User: The target is a phage-related protein from Bacteroidia.

Target sequence: MEKPIEVIFLPLAEKFVESIEPKARKKLFQGIRKTKERLIGDWFSKMKGSDGIFEFRFDESGKFYRLFAFWDTEGETETLIAGTHGIAKKTNKTPKDEIRKAERLKREYFEEKKLGDKGN

Starting minibinder sequence: MSEDEELIEFYFNEFREHLKRFISEVIKAFEEYKSGKISREKFIEKIYAALLRFIRRFLSDVREFELFMKWDEEEEEQ

Here is the predicted structure of the unmutated complex.
């Protein structure tokens, strides 16, 4: 059996997911389902020119929602996708500042993970 | 099938897959023990690790299910 793909939400991502409208949230989880089923498509893709930042894309009620994420493949028994944070916008363009924020959150995640490993 | 029913079915299938992984890991550990590849202590360690992975995976999916289904604070007031 292949390692399962698991999704976690970092604090800002969890807050975002809890805050958006139910129909948007359901579309996000349809994208998560398809990704866990290893399907490839435009609901989840790498941000060009980024340090490994991906986004889930879902649209509802005239808003363009984006949940930024990165892969953590270091585990022996699972492959993780970690959601960093999300935005809702009226245009399809993703601001560079959001990508840089996701990259910072990714770095903080791996730094904290290394500190936890040392303490064990 | 409605979008809600598709996601509900997906999480039921994920639970089934987590259970299949747990059973497969236990069977593999038992075969390794029977063949002499691992000690009794290592076999027991592998069983505990498999159980903890199953519990973690199950709870992770329950959290996703909660987030996906979170809609209705007003229903609880009835």
């Amino acid at each position: 059996m292949e390692k399962p793909i698991e999704v976690i939400f970092l604090p800002l991502a969890e807050k975002f997911v809890e805050s958006i409208e139910p129909k948007a949230r359901k579309k996000l989880f349809q994208g998560i389902r398809k990704t866990k089923e290893r399907l490839i498509g435009d609901w989840f893709s790498k941000m060009k020119g980024s340090d490994g930042i991906f986004e889930f894309r879902f649209d509802e009620s005239g808003k363009f929602y984006r949940l930024f994420a990165f892969w953590d493949t270091e585990g022996e028994t699972e492959t993780l996708i970690a959601g960093t944070h999300g935005i809702a916008k009226k245009t399809n363009k993703t601001p560079k500042d959001e990508i840089r924020k996701a990259e910072r959150l990714k770095r903080e995640y791996f730094e904290e993970k290394k500190l936890g490993d040392k303490g064990n | 099938m409605s979008e809600d029913e598709e996601l509900i079915e997906f999480y039921f299938n994920e639970f089934r897959e987590h259970l299949k992984r747990f059973i497969s890991e236990v069977i593999k550990a038992f075969e390794e023990y029977k063949s002499g590849k691992i000690s009794r202590e290592k076999f027991i360690e592998k069983i505990y690790a498999a159980l903890l992975r199953f519990i973690r995976r199950f709870l992770s999916d329950v959290r996703e299910f909660e987030l996906f289904m979170k809609w209705d604070e007003e229903e609880e007031e009835q």

The structures and binding outcomes discussed here are all model predictions, not measurements.

What happens if we change Tyr11 to Phe, in the binder's first helix?

Reply: That edit is expected to hurt badly. Tyr11 only grazes the target's Phe29, yet with Phe the binder has no reliable placement. Only the hydroxyl is removed, which suggests it matters, although the starting contacts do not show why. The starting design remains the incumbent.

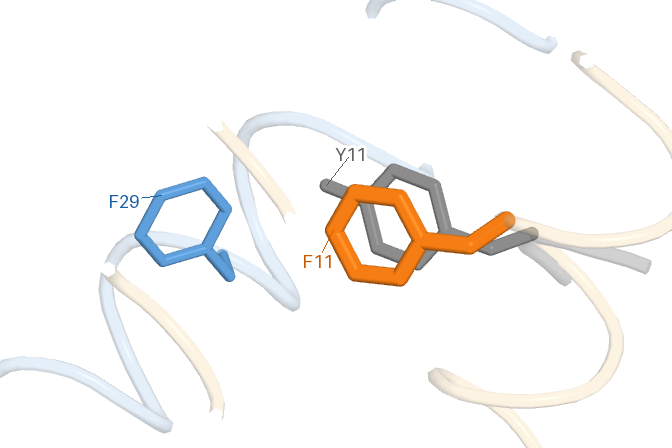
Binder Tyr11 to Phe beside target Phe29, with the old side chain gray, the new one orange and target residues blue. Each close-up shows one of several predicted models, with close polar atoms joined by dashes; the text goes by what most predictions agree on, which may be fewer bonds.

User: What about Trp71 to Asp, in the second helix?

Reply: This is computed to be favorable, and the variant becomes the incumbent. Both side chains merely brush the target's Pro22 and Arg25, so contacts do not explain the gain. A small acid may suit the neighborhood of an arginine better than a bulky, poorly buried ring.

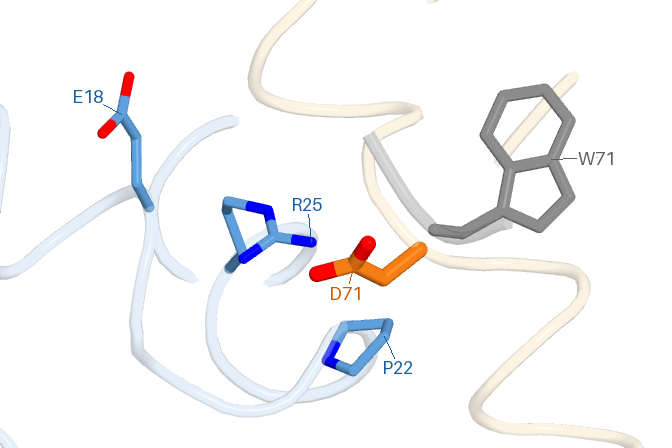
Binder Trp71 to Asp near target Glu18, Pro22 and Arg25.

User: Keeping Asp71 as the baseline, suppose we combine Asp61 to Met, Glu64 to Asp and Asp71 to Glu.

Reply: Together they are expected to hurt. In the incumbent, Asp61 and Glu64 on the second helix form salt bridges with the target's Lys36. Met61 makes no lasting contact, and the shorter Asp64 only packs against target Phe29, while Glu71 stays peripheral. Losing that charge pairing may contribute, but no edit is isolated.

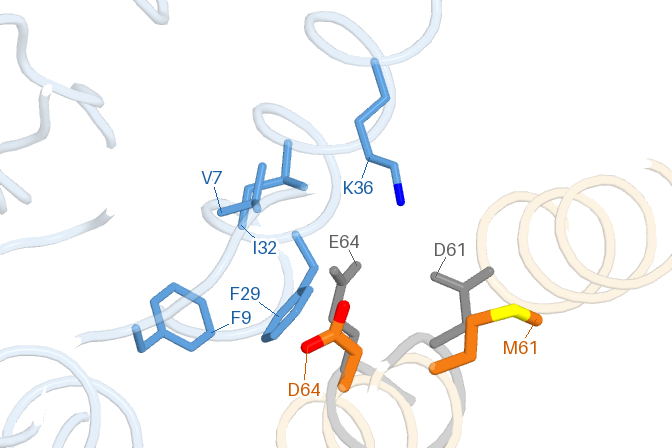
Binder Glu64 to Asp and Asp61 to Met near target Phe29 and Lys36.

User: And Glu3 to His, Leu67 to Met and Asp71 to Tyr?

Reply: The combination is computed to be strongly unfavorable. The incumbent's Glu3 rests against target Gln30, and its Leu67 nestles among target Phe9, Val17 and Phe29. The variant cannot be placed with confidence. Disturbing the leucine's hydrophobic fit or restoring a ring at 71 could each play a part.

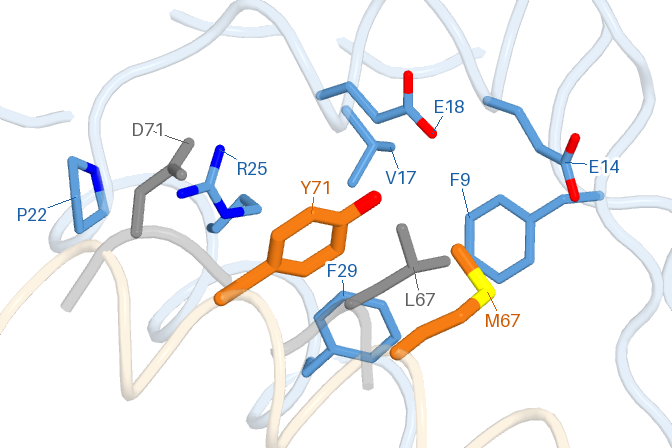
Binder Leu67 to Met and Asp71 to Tyr near target Phe9, Val17, Arg25 and Phe29.

User: How does Glu64 to Trp fare alongside Lys70 to Asn?

Reply: The pair is expected to hurt. Trp64 covers the target's Phe9, Phe29 and Ile32 but gives up the salt bridge to its Lys36. Late in the second helix, Lys70 lies against target Glu18 and Arg25, with a backbone hydrogen bond to the latter, whereas Asn70 holds nothing consistently. The added hydrophobic contact apparently does not repay the losses.

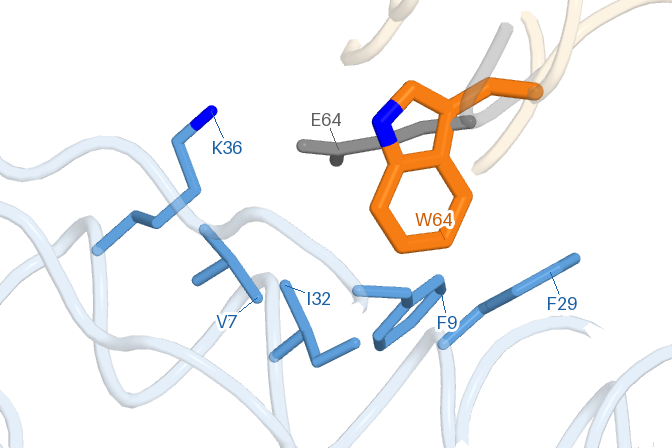
Binder Glu64 to Trp among target Phe9, Phe29, Ile32 and Lys36.

User: Take Glu6 to Ala, Tyr11 to Ile and Arg63 to Met.

Reply: These are expected to hurt severely. No dependable binding arrangement emerges. The edits remove the charges that pair binder Glu6 with target Arg33, and binder Arg63 with target Glu14 and Glu18. They also replace the sensitive Tyr11, so there are several possible causes.

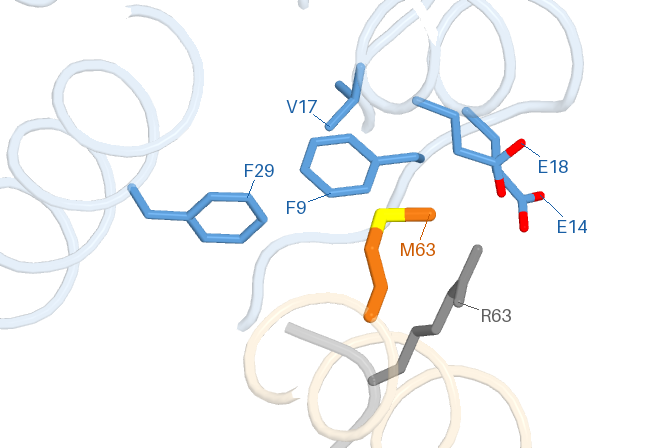
Binder Arg63 to Met near target Glu14, Val17 and Glu18.

User: What does Lys70 to Arg do alone?

Reply: It is computed to be about neutral, so the incumbent stays. Arg70 keeps the backbone hydrogen bond to target Arg25 and trades the lysine's packing for a salt bridge with target Glu18. Either long, basic side chain seems acceptable here.

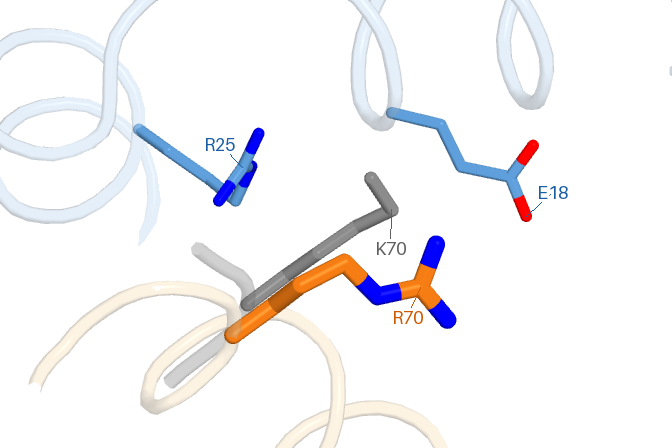
Binder Lys70 to Arg beside target Glu18 and Arg25.

User: And Arg57 to Ile together with Lys70 to Arg?

Reply: That variant is computed to be highly unfavorable. The incumbent's Arg57, in the second helix, packs on target Pro4, pairs with target Glu6 and hydrogen bonds to the backbone of target Thr77. Ile57 only leans against that glutamate. Arg70 behaves much as it does alone, so the likely cause is replacing a charged hydrogen bond donor with a hydrocarbon beside an acidic patch.

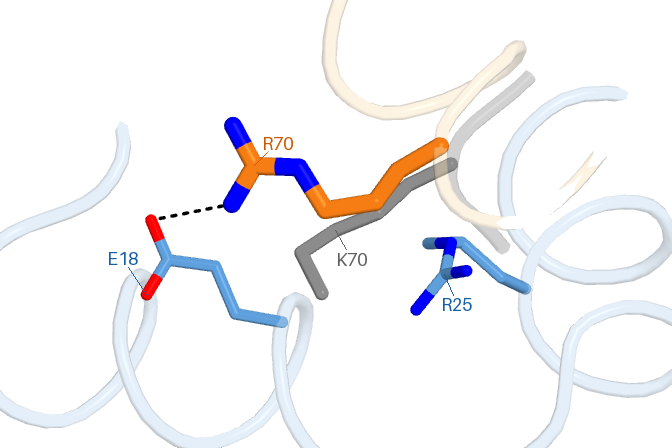
Binder Lys70 to Arg, one of this variant's edits, with target Glu18 and Arg25.

User: What about Ser60 to Thr, midway along the second helix?

Reply: By itself, this edit is expected to hurt. Serine and threonine alike make only glancing contact with Val7 on a target strand, so the contacts offer no explanation. The extra methyl group seems to gain nothing in this arrangement.

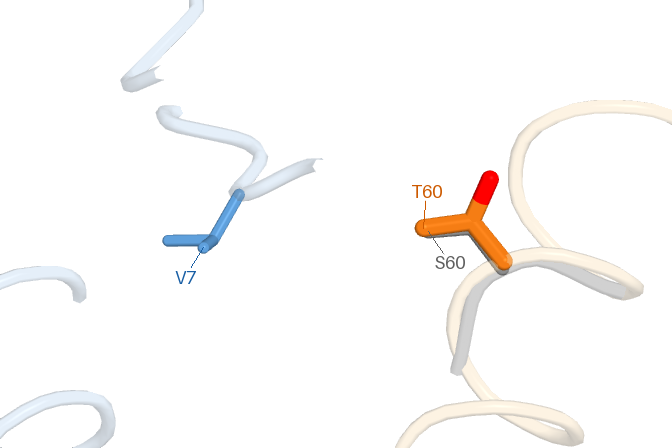
Binder Ser60 to Thr beside target Val7.

User: Suppose we make Glu6 to Trp, Arg21 to Phe and Lys70 to His.

Reply: The set is computed to be very unfavorable. The variant finds no trustworthy position on the target. In the incumbent, Glu6 pairs with target Arg33, Arg21 on the first helix holds the target's N-terminal stretch, and Lys70 meets target Glu18 and Arg25. Rings may be poor substitutes for these flexible, charged side chains, though their effects cannot be separated.

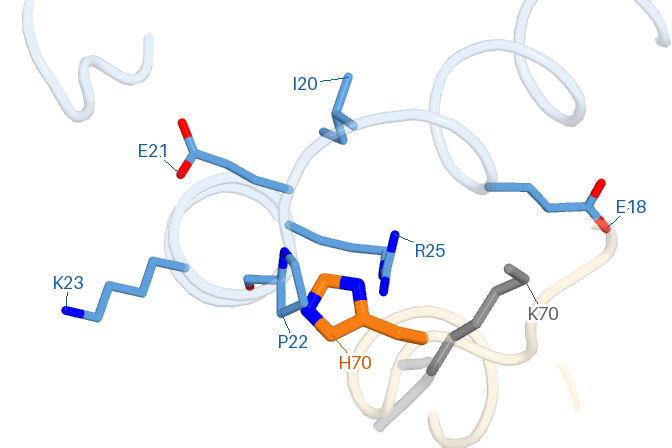
Binder Lys70 to His near target Glu18, Pro22 and Arg25, with the variant laid onto the earlier design's pose.

User: How about Glu6 to Asp with Tyr11 to Phe?

Reply: Those edits are expected to hurt greatly. Again the binder's placement is uncertain. Asp6 retains the charge that pairs with target Arg33, on a shorter side chain. Since Phe11 alone has a similar effect, this says little about the aspartate.

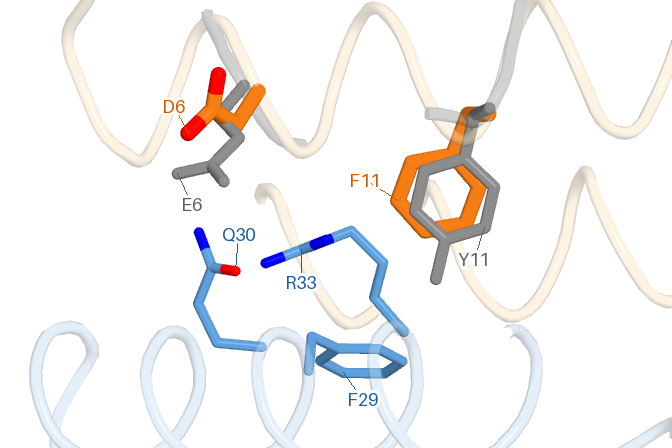
Binder Glu6 to Asp and Tyr11 to Phe near target Phe29, Gln30 and Arg33.

User: What comes of Arg56 to Tyr?

Reply: It is computed to be unfavorable. From the second helix, Arg56 forms salt bridges with the target's Glu6 and Glu78, whereas Tyr56 just skims target Ile8. Binder Arg57 also loses its bridge to target Glu6, and binder Asp61 and Glu64 end up near that same acid. This patch appears to prefer positive charge.

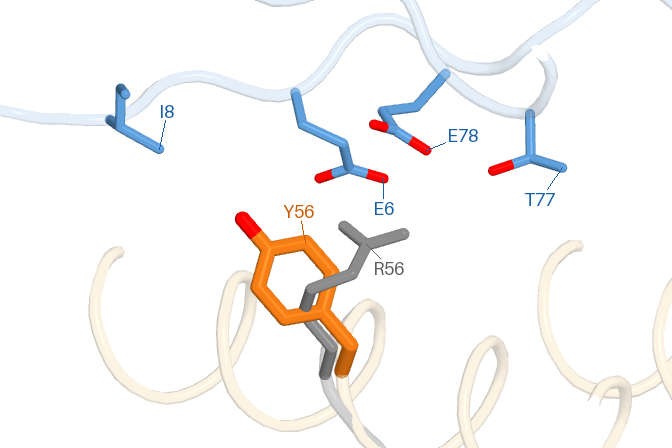
Binder Arg56 to Tyr near target Glu6, Ile8, Thr77 and Glu78.

User: Consider Glu64 to Lys, Lys70 to Met and Glu75 to Gln.

Reply: This variant is expected to hurt. Lys64 packs on target Val7, Phe9 and Phe29 and hydrogen bonds to the Val7 backbone, but cannot pair with target Lys36. Met70 keeps hold of target Arg25 but leaves target Glu18, and Gln75, near the binder's end, loosens from target Pro22. Any of these changes could contribute.

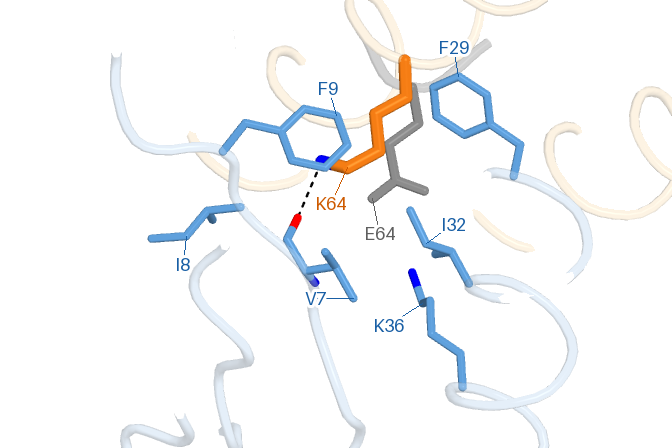
Binder Glu64 to Lys near target Val7, Phe9, Phe29 and Lys36.

User: What about His18 to Ser, Ser60 to Thr and Glu64 to Ile?

Reply: Together these are expected to help, and the variant becomes the incumbent. The binder shifts on the target. Thr60 now packs against target Ile8 and Phe9 and hydrogen bonds to the Phe9 backbone. Ile64 gives up the salt bridge to target Lys36 and sits against target Phe9 and Phe29. On the first helix, Ser18 faintly touches target Glu6, where the histidine had no stable contact.

Binder Tyr11 also settles against target Phe29 and Ile32 and hydrogen bonds to the Phe29 backbone, suggesting a role for its hydroxyl. Because Thr60 alone is expected to hurt, its fit seems to depend on the accompanying edits, and the credit belongs to the set.

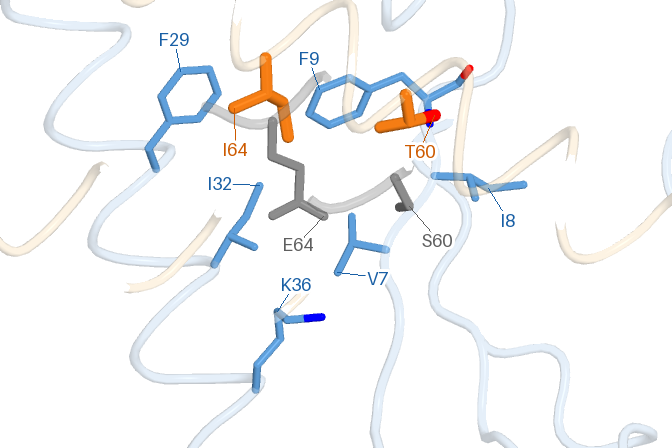
Binder Glu64 to Ile and Ser60 to Thr near target Ile8, Phe9, Phe29 and Lys36.

User: Building on that, how do Glu14 to Ser and Arg63 to Lys fare?

Reply: The pair is computed to be favorable and is carried forward as the incumbent. On the first helix, binder Glu14 pairs with target Lys36 but also lies close to target Glu6, a like charge. Ser14 hydrogen bonds to that lysine without the repulsion. Lys63 preserves the arginine's packing and salt bridges with target Glu14 and Glu18. Charge relief is a plausible reason, though neither edit is tested alone.

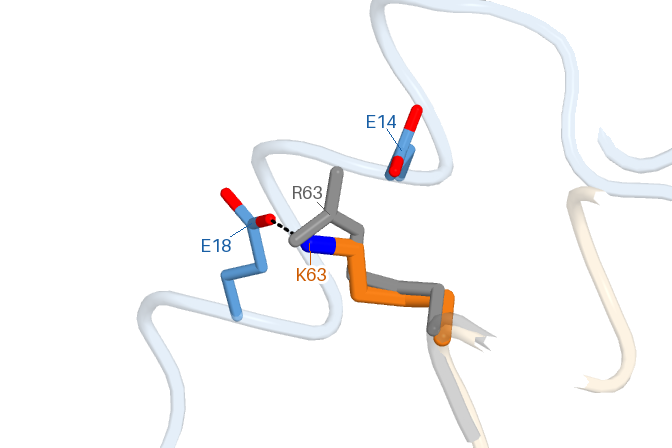
Binder Arg63 to Lys beside target Glu14 and Glu18.

User: Next, Tyr11 to Leu, Lys63 to Arg and Leu67 to Val?

Reply: A large unfavorable effect is computed. The binder moves, and Leu11 keeps none of the tyrosine's hold on target Phe29 and Ile32. Arg63 pairs with target Glu14 but not Glu18, while Val67 shifts from target Glu18 and Arg25 to Arg25 and Lys26. Binder Leu7 also leaves target Phe29 and Gln30. Losing the tyrosine is a likely contributor, as in earlier variants.

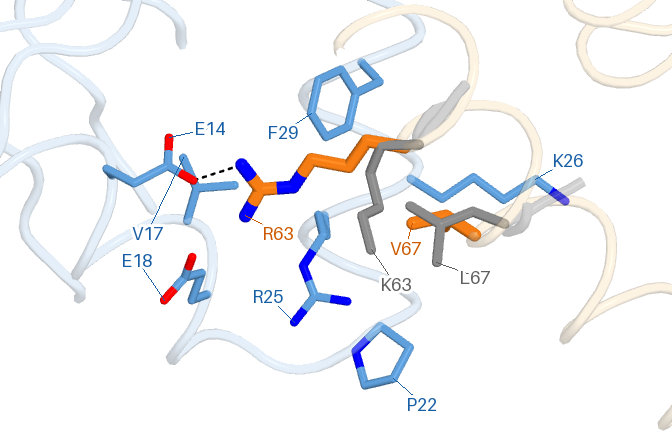
Binder Lys63 to Arg and Leu67 to Val near target Glu14, Glu18, Arg25 and Lys26, with the old binder laid onto the new pose.

User: And Asp4 to Ser with Phe22 to Arg, both in the first helix?

Reply: They are expected to hurt substantially. Ser4 reduces a salt bridge with target Lys26 to a hydrogen bond. Unlike Phe22, which has no lasting target contact, Arg22 reaches the target's Glu6, Glu78 and Thr77. However, binder Arg21 loses its contacts with those acids, and binder Arg56 its hydrogen bond to target Tyr109. The new arginine may simply compete with its neighbor, and losing the phenylalanine could disturb the binder's own packing.

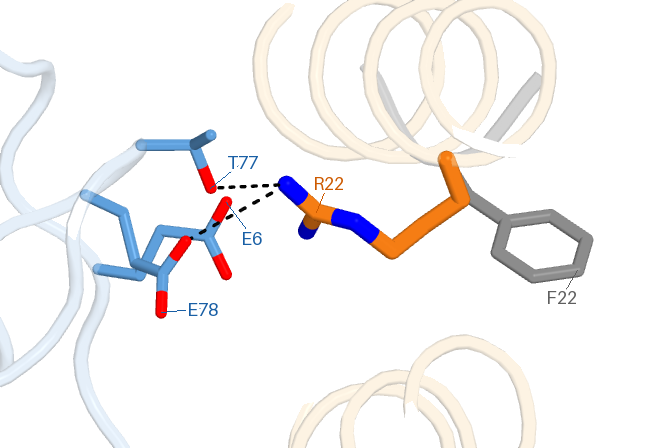
Binder Phe22 to Arg near target Glu6, Thr77 and Glu78.

User: Which design is best overall, and what does this target want from a binder?

Reply: The best is the incumbent carrying Glu14 to Ser, His18 to Ser, Ser60 to Thr, Arg63 to Lys, Glu64 to Ile and Trp71 to Asp. It is computed to be far more favorable than the start, with a confidently predicted interface.

Final sequence: MSEDEELIEFYFNSFRESLKRFISEVIKAFEEYKSGKISREKFIEKIYAALLRFIRRFLTDVKIFELFMKDDEEEEEQ

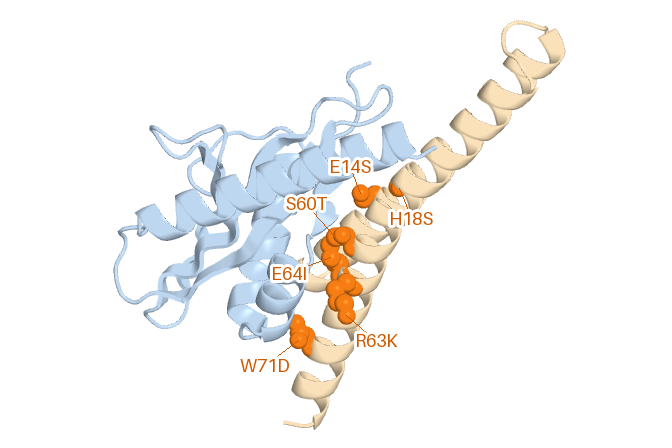
The final complex, with the target pale blue, the binder pale orange and side chains that differ from the start as orange spheres.

The predictions favor a hydrophobic center, with binder Leu7, Tyr11, Ile64 and Phe68 gathered around target Phe29, and binder Phe10 against target Arg33, Lys36 and Glu37. Tyr11 supplies both a ring and a hydrogen bond. Binder Thr60 engages the target strand at Ile8 and Phe9, but is favored only in the company of Ile64 and Ser18.

Around that center, they favor complementary charge. Binder Arg21 and Arg57 meet the target's Glu6 and Glu78 patch, with binder Arg56 nearby at target Ile8 and Tyr109. Binder Lys63 pairs with target Glu14 and Glu18, beside the packing of binder Leu67. Binder Asp4 and Asp71 pair with target Lys26 and Arg25, respectively, and a small, neutral Ser14 serves target Lys36.

The predictions argue against replacing binder Tyr11, even with Phe, or swapping binder Arg56 or Arg57 for uncharged residues. More tentatively, they discourage a bulky ring at binder position 71, acids close to target Glu6, and an extra arginine where the target's acids already have partners.